Interviewer: The site has just one aromatic residue, a phenylalanine among mostly small and aliphatic neighbors. It belongs to an Hsp20/alpha crystallin family protein from Symbiobacterium, and we begin with a 64-residue minibinder.

Target: MTKGHHEPPAQRAGPPVDLVRRGDRLVLLASLPGVKPSDLRVSIVGDRQVLLEGTVAYRHPLPRENLSLNERTYGPFSRTVQLPLPVDAGAVAVSFQDGVLAVDMRVRAEAVRLSWQSKEVWGGDRPR

Starting binder: MKVTNAVYQPGKTVEKEVEVEDDEVALVELPGPTDEDGDPYIVKFYVKKTKDGFTLLYIEFEKL

A model of the two together, with the target as the first chain:
Amino acid sequence: MTKGHHEPPAQRAGPPVDLVRRGDRLVLLASLPGVKPSDLRVSIVGDRQVLLEGTVAYRHPLPRENLSLNERTYGPFSRTVQLPLPVDAGAVAVSFQDGVLAVDMRVRAEAVRLSWQSKEVWGGDRPR
Amino acid sequence: MKVTNAVYQPGKTVEKEVEVEDDEVALVELPGPTDEDGDPYIVKFYVKKTKDGFTLLYIEFEKL
């Protein structure tokens, strides 16, 4: 009863993230040390949310009972990141290096995702 | 309508364009990262076209 001040349990706080705006792109950077790529899933929900899901597995050869200090968070995580601009879910690039996931998304312009470009390797090119 | 998905790698970006039919889920596979143990992965993009655009259902990484 007494608390409108219930602190929400961080639903497994999820990885720390940065958002970087670069012209017509948004890049989400997520710090995922110890997460293997096979334990990671990324979704774009609607056009303004990125959902990061995965698992931080305990991979040390000794059992968890041997931890005498435990500051790393193991187990499943889920994090929804709100985007400040709508993105084109059909124009997404990704990298995962050194425990950092980058999700690079084009900011939505209503005409951009409709580009059939007449400029294929052989089509729209003209020398001068 | 086309989707353009890419995997950025050190020194080179690999990208692919595919055409997606309405209500179809398209799977776009690209060479993916190598993890810290040297294991290579592929990246799978699952993209669905809806009447209002595209939805990225999810990106997964599969170990080779």
């Amino acid at each position: 009863m007494t608390k409108g001040h219930h602190e929400p349990p961080a639903q497994r706080a999820g990885p720390p993230v940065d958002l970087v705006r670069r012209g017509d792109r948004l890049v989400l950077l997520a710090s995922l040390p110890g997460v293997k790529p096979s334990d990671l899933r990324v979704s774009i929900v609607g056009d303004r949310q990125v959902l990061l899901e995965g698992t931080v597995a305990y991979r040390h050869p000794l059992p968890r009972e041997n931890l005498s200090l435990n500051e790393r968070t193991y187990g499943p995580f889920s994090r929804t990141v709100q985007l400040p601009l709508p993105v084109d879910a059909g124009a997404v690039a990704v990298s995962f290096q050194d425990g950092v996931l980058a999700v690079d998304m084009r900011v939505r312009a209503e005409a951009v995702r409709l580009s059939w470009q007449s400029k294929e390797v052989w089509g729209g090119d003209r020398p001068r | 309508m086309k989707v353009t998905n890419a995997v950025y790698q050190p020194g080179k970006t690999v990208e692919k364009e595919v055409e997606v039919e309405d209500d179809e889920v398209a799977l776009v596979e690209l060479p993916g990262p190598t993890d810290e143990d040297g294991d290579p992965y592929i990246v799978k993009f699952y993209v669905k076209k809806t009447k209002d655009g595209f939805t990225l259902l999810y990106i997964e990484f599969e170990k080779l």

How do they meet?

Designer: Binder strand 1 pairs with the target's backbone from G90 to V94, and strand 5 with target V42 and I44. Binder F61 rests against that phenylalanine, F96. Every structure and binding effect here comes from computation rather than experiment. Each binder mutant is compared with the reference, the best design so far.

Interviewer: Would D35→Y tighten or loosen the grip on the target?

Designer: Neither, likely: predicted binding is about level, so the reference stays. The tyrosine keeps contact with target P37, reaches F96 and hydrogen-bonds to its backbone. But the pose shifts, and binder D35 and D37 no longer form salt bridges to target K36. The gains and losses seem to cancel.

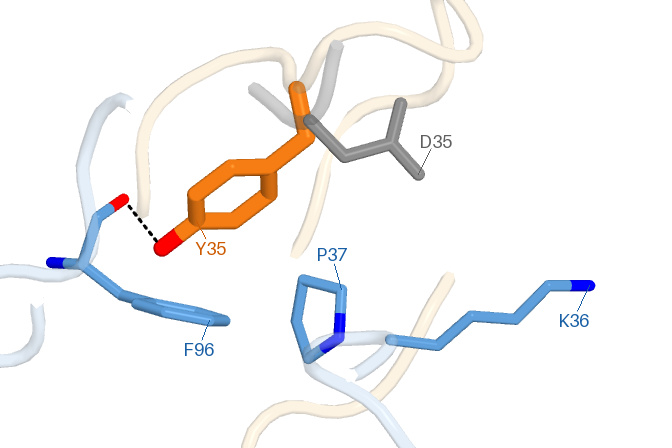
D35→Y beside target K36, P37 and F96, with the old side chain gray, the new one orange and target residues blue. Each close-up shows one of several predicted models, with close polar atoms joined by dashes; the discussion ignores those that don't recur across predictions.

Interviewer: In what direction, if any, would T55→I/F61→Q move binding?

Designer: Sharply downward, in the prediction, with no reliable pose. T55 only grazes the target, whereas F61 covers target P37, L40 and F96. Polar glutamine plausibly suits that greasy patch poorly, though neither mutation is isolated.

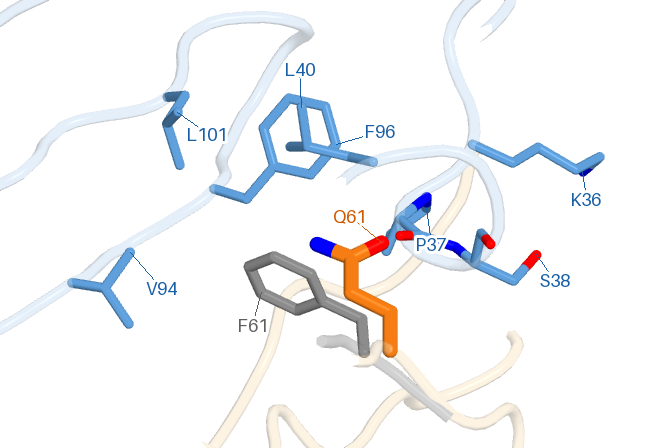
F61→Q laid onto the earlier pose, near target P37, L40 and F96.

Interviewer: Does F61→W make this a weaker binder?

Designer: No, a stronger one in the model, and it becomes the reference. Tryptophan keeps target P37 and L40 and trades F96 for V42, V94 and L101. Its larger ring probably fills more of the hydrophobic space between the target's strands.

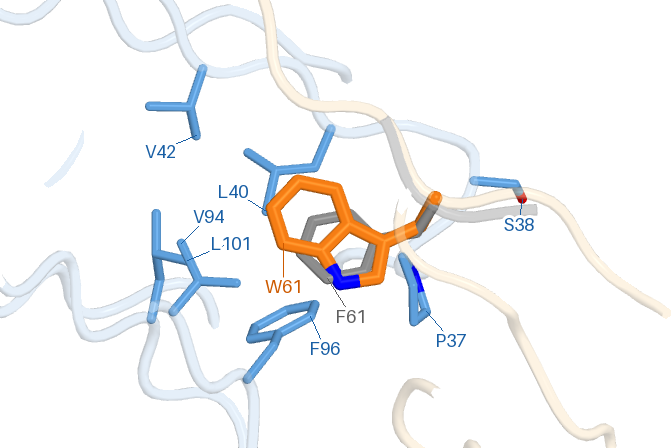
F61→W among target P37, L40, V42, V94, F96 and L101.

Interviewer: Is binding lost with V3→F?

Designer: Yes, predicted binding declines, so we keep the reference. Phenylalanine settles against target G90, which valine only brushes. However, binder L56 and L57 lose hydrogen bonds to target I44 and S43, and that may outweigh the gain.

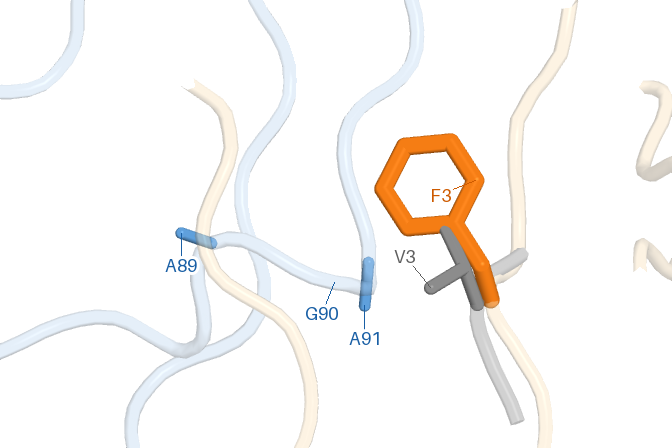
V3→F beside target A89, G90 and A91.

Interviewer: Would Y8→R/W61→Q tighten the grip or loosen it?

Designer: Loosen it greatly, the model says, and the binder's placement becomes uncertain. Y8 lies against target A93 and S95 and hydrogen-bonds to D104, while W61 fills the hydrophobic patch. Both rings go at once, so I can't divide the blame.

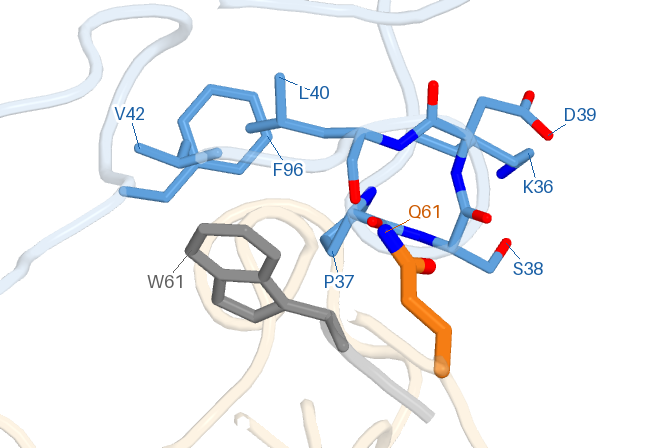
W61→Q laid onto the earlier pose, near target P37, L40, V42 and F96.

Interviewer: Which way, if any, would V3→E/Y8→D move binding?

Designer: Far downward, as computed, with no trustworthy pose. V3 has little contact to lose. Aspartate at 8 would put a negative charge by target D104, where tyrosine makes a hydrogen bond, so repulsion is one possible cause.

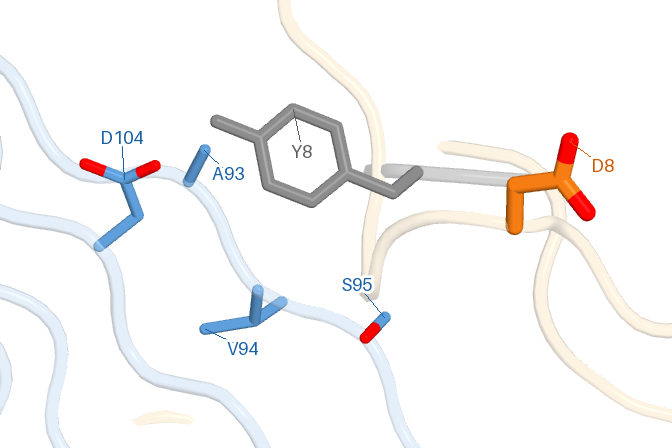
Y8→D laid onto the earlier pose, near target A93, V94, S95 and D104.

Interviewer: Does F54→V/W61→E weaken the binder?

Designer: Yes, it's predicted to be much weaker, and no dependable complex emerges. F54 covers target A89 and G90, which a small valine may not reach. Glutamate at 61 would bury a charge in the hydrophobic patch. Either could matter.

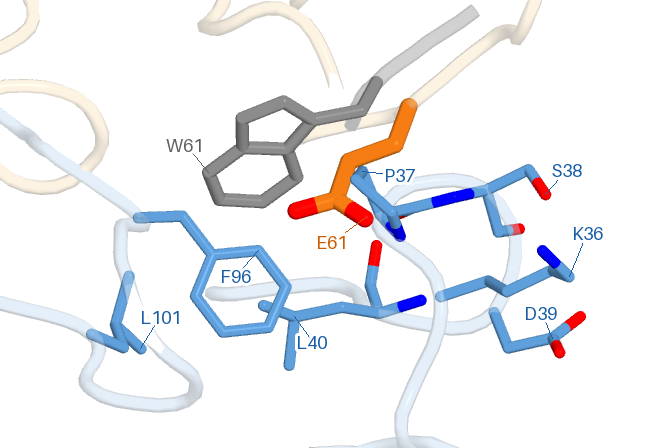
W61→E laid onto the earlier pose, near target P37, L40, F96 and L101.

Interviewer: Is binding lost with D35→A/Y41→T?

Designer: Yes, predicted binding falls steeply, and the pose is unresolved. Alanine cannot form D35's salt bridge to target K36, and threonine offers less surface than Y41 lays over target P37 and S38. Since D35→Y gives up that bridge at little net cost, I tentatively suspect Y41→T.

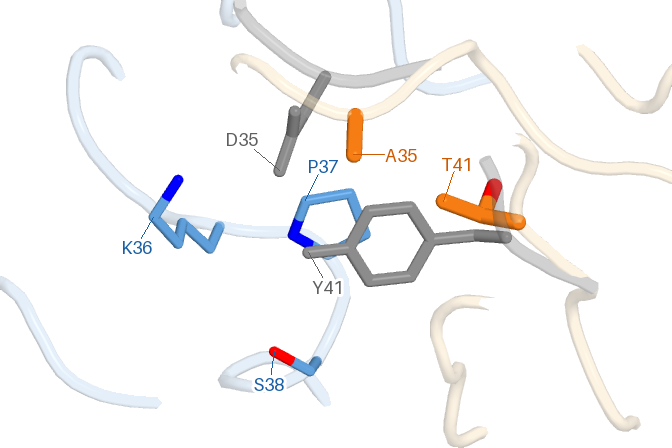
D35→A/Y41→T laid onto the earlier pose, beside target K36, P37 and S38.

Interviewer: Would Y8→R alone tighten or loosen the grip?

Designer: Loosen it considerably, by the prediction. Arginine could in principle pair with target D104, but here it only skims S95. Tyrosine's contacts with target A93 and D104 disappear, as do the backbone hydrogen bonds to V94 and Q97. Binder L56 also loses its pairing with target I44.

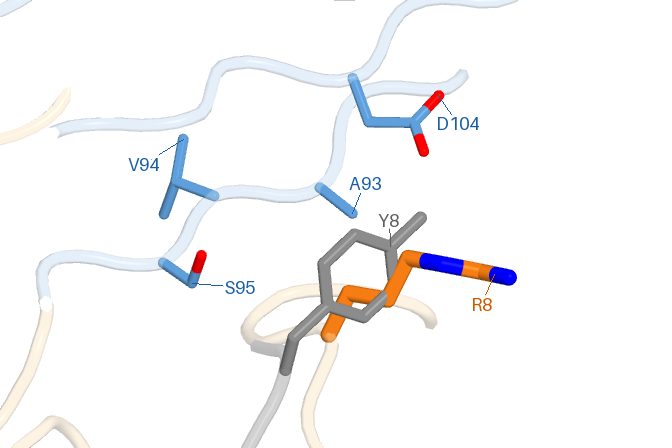
Y8→R beside target A93, V94, S95 and D104.

Interviewer: Where, if anywhere, would Y41→D/E60→R move binding?

Designer: Well downward in the model, which cannot place the binder reliably. Y41's ring leaves target P37 and S38, and E60's salt bridge partner, target R41, would now face another positive charge. Both look unfavorable, but their effects aren't separated.

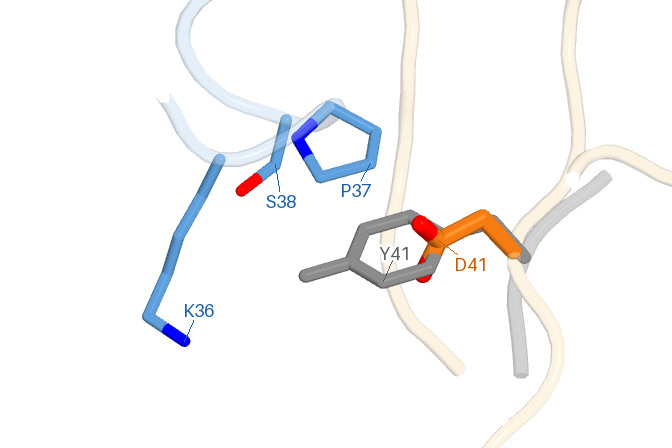
Y41→D laid onto the earlier pose, beside target K36, P37 and S38.

Interviewer: Does N5→V/L57→I make it a weaker binder?

Designer: No, it's predicted to be stronger, and this is the new reference. Position 5 stays at the margin of the interface. L57 has a backbone hydrogen bond to target S43, whereas I57 contacts target V92 and takes over the pairing with I44 from binder L56. Both new residues are beta-branched and favor strands, which may help, but neither earns the credit alone.

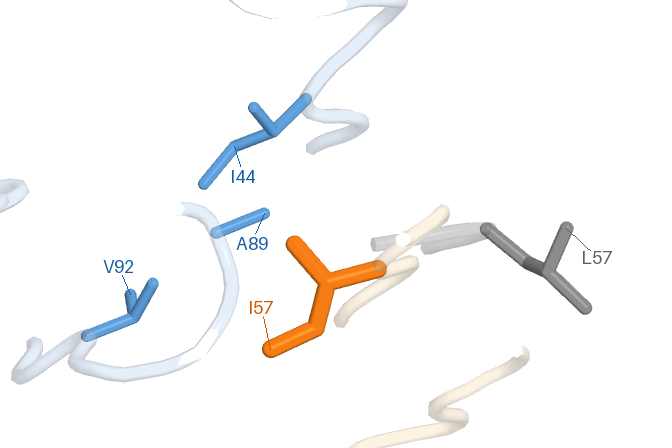
L57→I beside target I44, A89 and V92.

Interviewer: Is binding lost with T4→P?

Designer: Yes, modelled binding declines, and the reference stays. T4 makes backbone hydrogen bonds with target G90 and V92. Proline touches A91 instead, and its lack of an amide hydrogen probably breaks the pairing. Further along, binder Y8 loses its hydrogen bond to target D104.

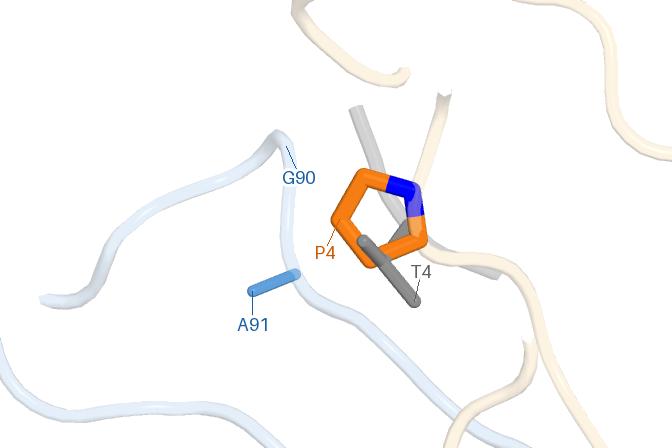
T4→P beside target G90 and A91.

Interviewer: Would P33→K tighten or loosen the grip?

Designer: Loosen it, according to the prediction. Proline only grazes target P37, F96 and Q97, and lysine finds no lasting partner. Binder T34 gains some contact, but both salt bridges to target K36 vanish. The proline may hold this stretch in shape, or the added charge may interfere.

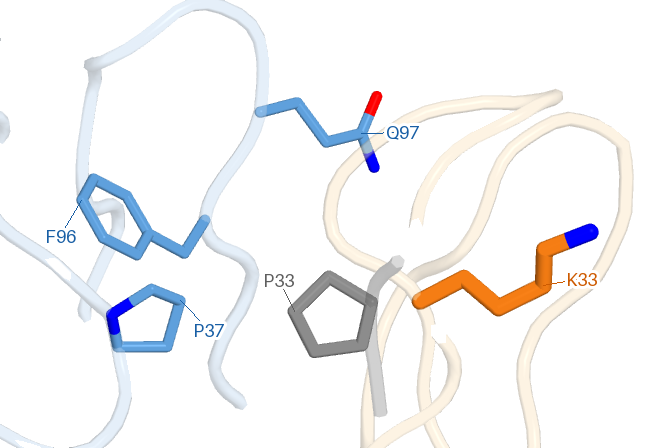
P33→K near target P37, F96 and Q97.

Interviewer: In what direction, if any, would T4→V/A6→I move binding?

Designer: Steeply downward, as modelled. The backbone hydrogen bonds from these positions to target G90, V92 and V94 are gone, leaving I6 just brushing V92. Isoleucine may be too bulky where alanine meets target A93, though T4→V could contribute. Strand-favoring residues alone evidently don't ensure pairing.

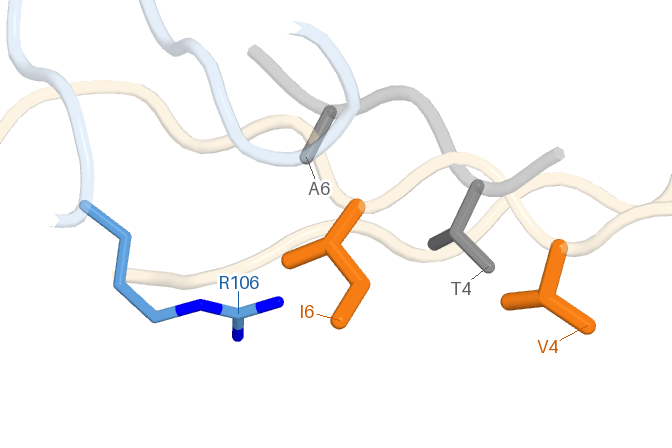
T4→V/A6→I with the old binder laid onto the new pose, and target R106 drawn.

Interviewer: Does A6→K/W61→M give a weaker binder?

Designer: Yes, far weaker in the prediction. Lysine ends up near the like charge of target R106, and both it and binder T4 lose their backbone pairing. Methionine keeps target P37 and L40 but misses V42, V94 and L101. Both anchoring regions suffer together.

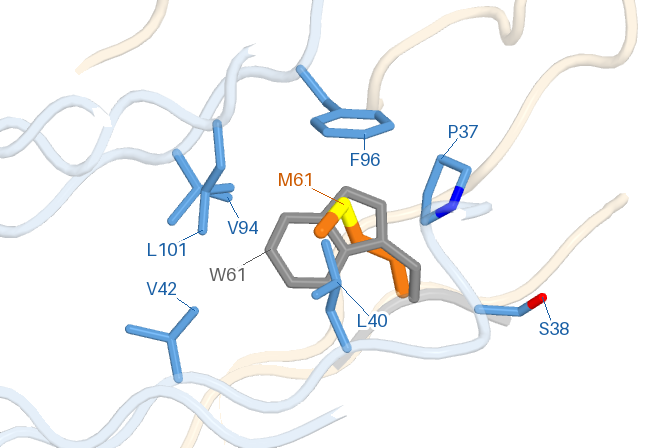
W61→M among target P37, L40, V42, V94, F96 and L101.

Interviewer: Is binding lost with V7→L?

Designer: Yes, computed binding drops a long way. Both side chains make only glancing contact around target V94, although binder T4 loses its hydrogen bond to target V92. The contacts don't explain so large a fall.

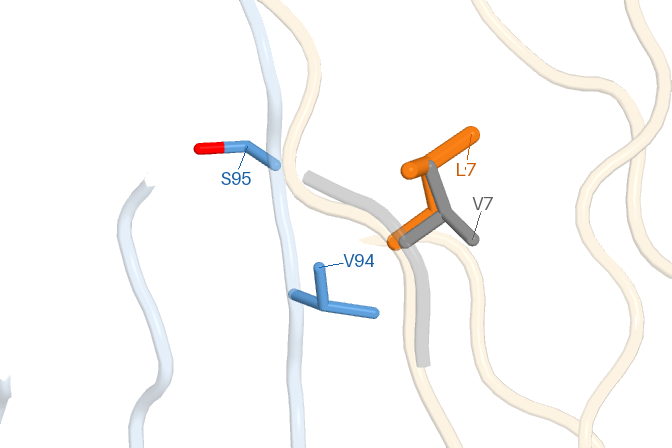
V7→L beside target V94 and S95.

Interviewer: Would V7→E tighten or loosen the grip?

Designer: Loosen it a great deal, the model says. Glutamate also just skims target V94, while binder Y8 loses its hydrogen bond to target D104 and binder P10 leaves target Q97. Since both leucine and glutamate fare badly, I infer that valine's branched shape supports strand 1.

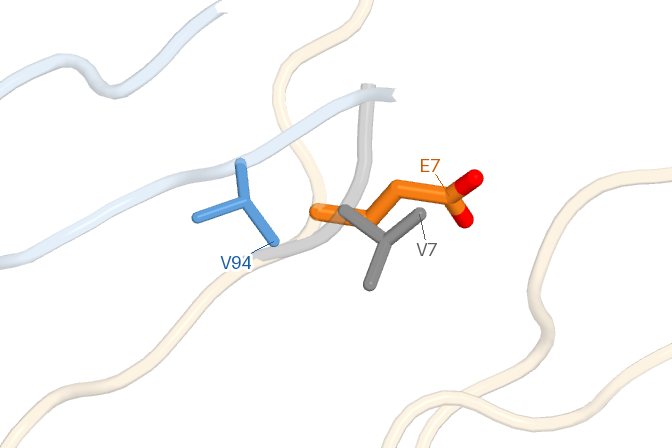
V7→E beside target V94.

Interviewer: Which way, if any, would V3→F/Y8→R move binding?

Designer: Upward, in the prediction, making it the reference. F3 contacts target A89 where valine meets G90. R8 keeps tyrosine's contact with target A93 and pairing with V94, and forms a salt bridge to D104 despite target R25 nearby. Binder W61 also gains target F96. Each mutation is unfavorable alone in the earlier reference, so they may depend on each other, on N5→V/L57→I, or both.

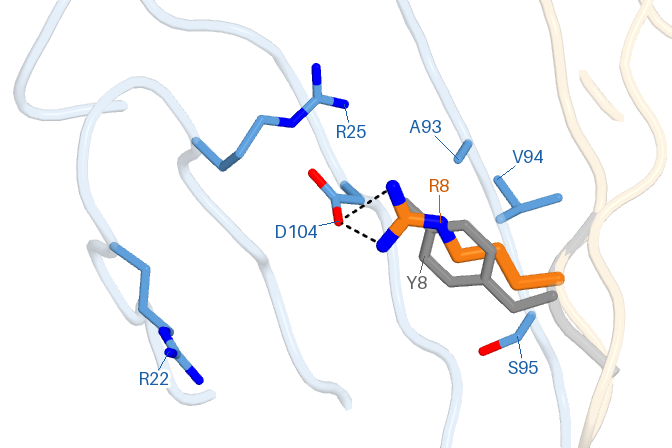
Y8→R near target R25, A93, V94 and D104.

Interviewer: Does F3→H make it a weaker binder?

Designer: Yes, much weaker as predicted, so F3 stays. The more polar histidine loses target A89 and finds no stable replacement. Binder T4 loses its pairing with target G90 and V92, and R8 its packing against target D104. In this design, the hydrophobic ring seems to hold down the start of strand 1.

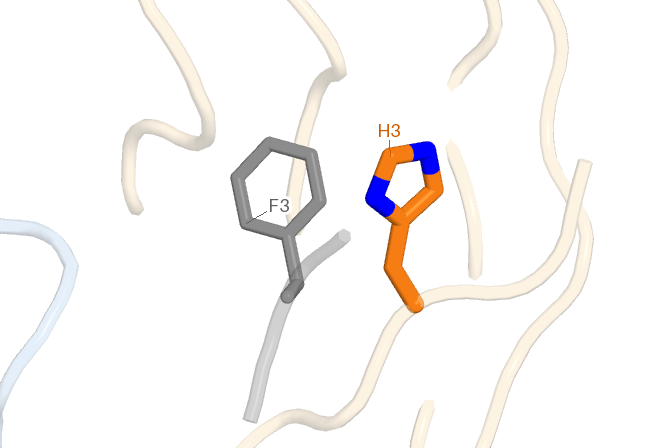
F3→H with the old binder laid onto the new pose, and no target residue close enough to draw.

Interviewer: Which design comes out best overall?

Designer: The one carrying V3→F/N5→V/Y8→R/L57→I/F61→W. It is predicted to bind far better than the start, with a confidently modelled interface.

Final binder: MKFTVAVRQPGKTVEKEVEVEDDEVALVELPGPTDEDGDPYIVKFYVKKTKDGFTLIYIEWEKL

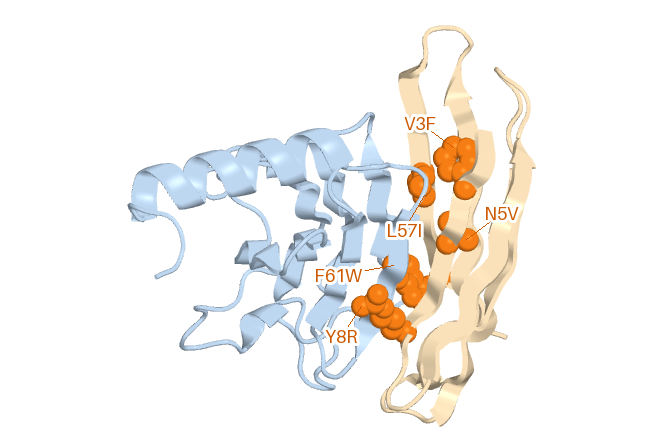
The final complex, with the target pale blue, the binder pale orange and the changed side chains as orange spheres.

Interviewer: What does this target want from a binder?

Designer: The predictions favor backbone pairing along two edges: binder 4, 6 and 8 with target G90, V92 and V94, and binder 55, 57 and 59 with target G46, I44 and V42. They favor a large aromatic at 61, with tryptophan best among those tried, filling the patch of target P37, L40, V42, F96 and L101. They also favor keeping a small A6, valine at 7, proline at 33, Y41 over target P37 and S38, and acidic residues near target K36, although tyrosine is tolerated at 35.

Position 8 wants a partner for target D104. Tyrosine serves, while arginine is favored only alongside F3, V5 and I57, and F3 likewise depends on its context. The predictions argue against proline at 4, lysine at 33, leucine or glutamate at 7, and histidine at 3. Less certainly, because the evidence comes from paired mutations, they discourage polar residues at 61, long or bulky ones at 6, small ones at 41, and charges that match target D104 or R41 directly opposite.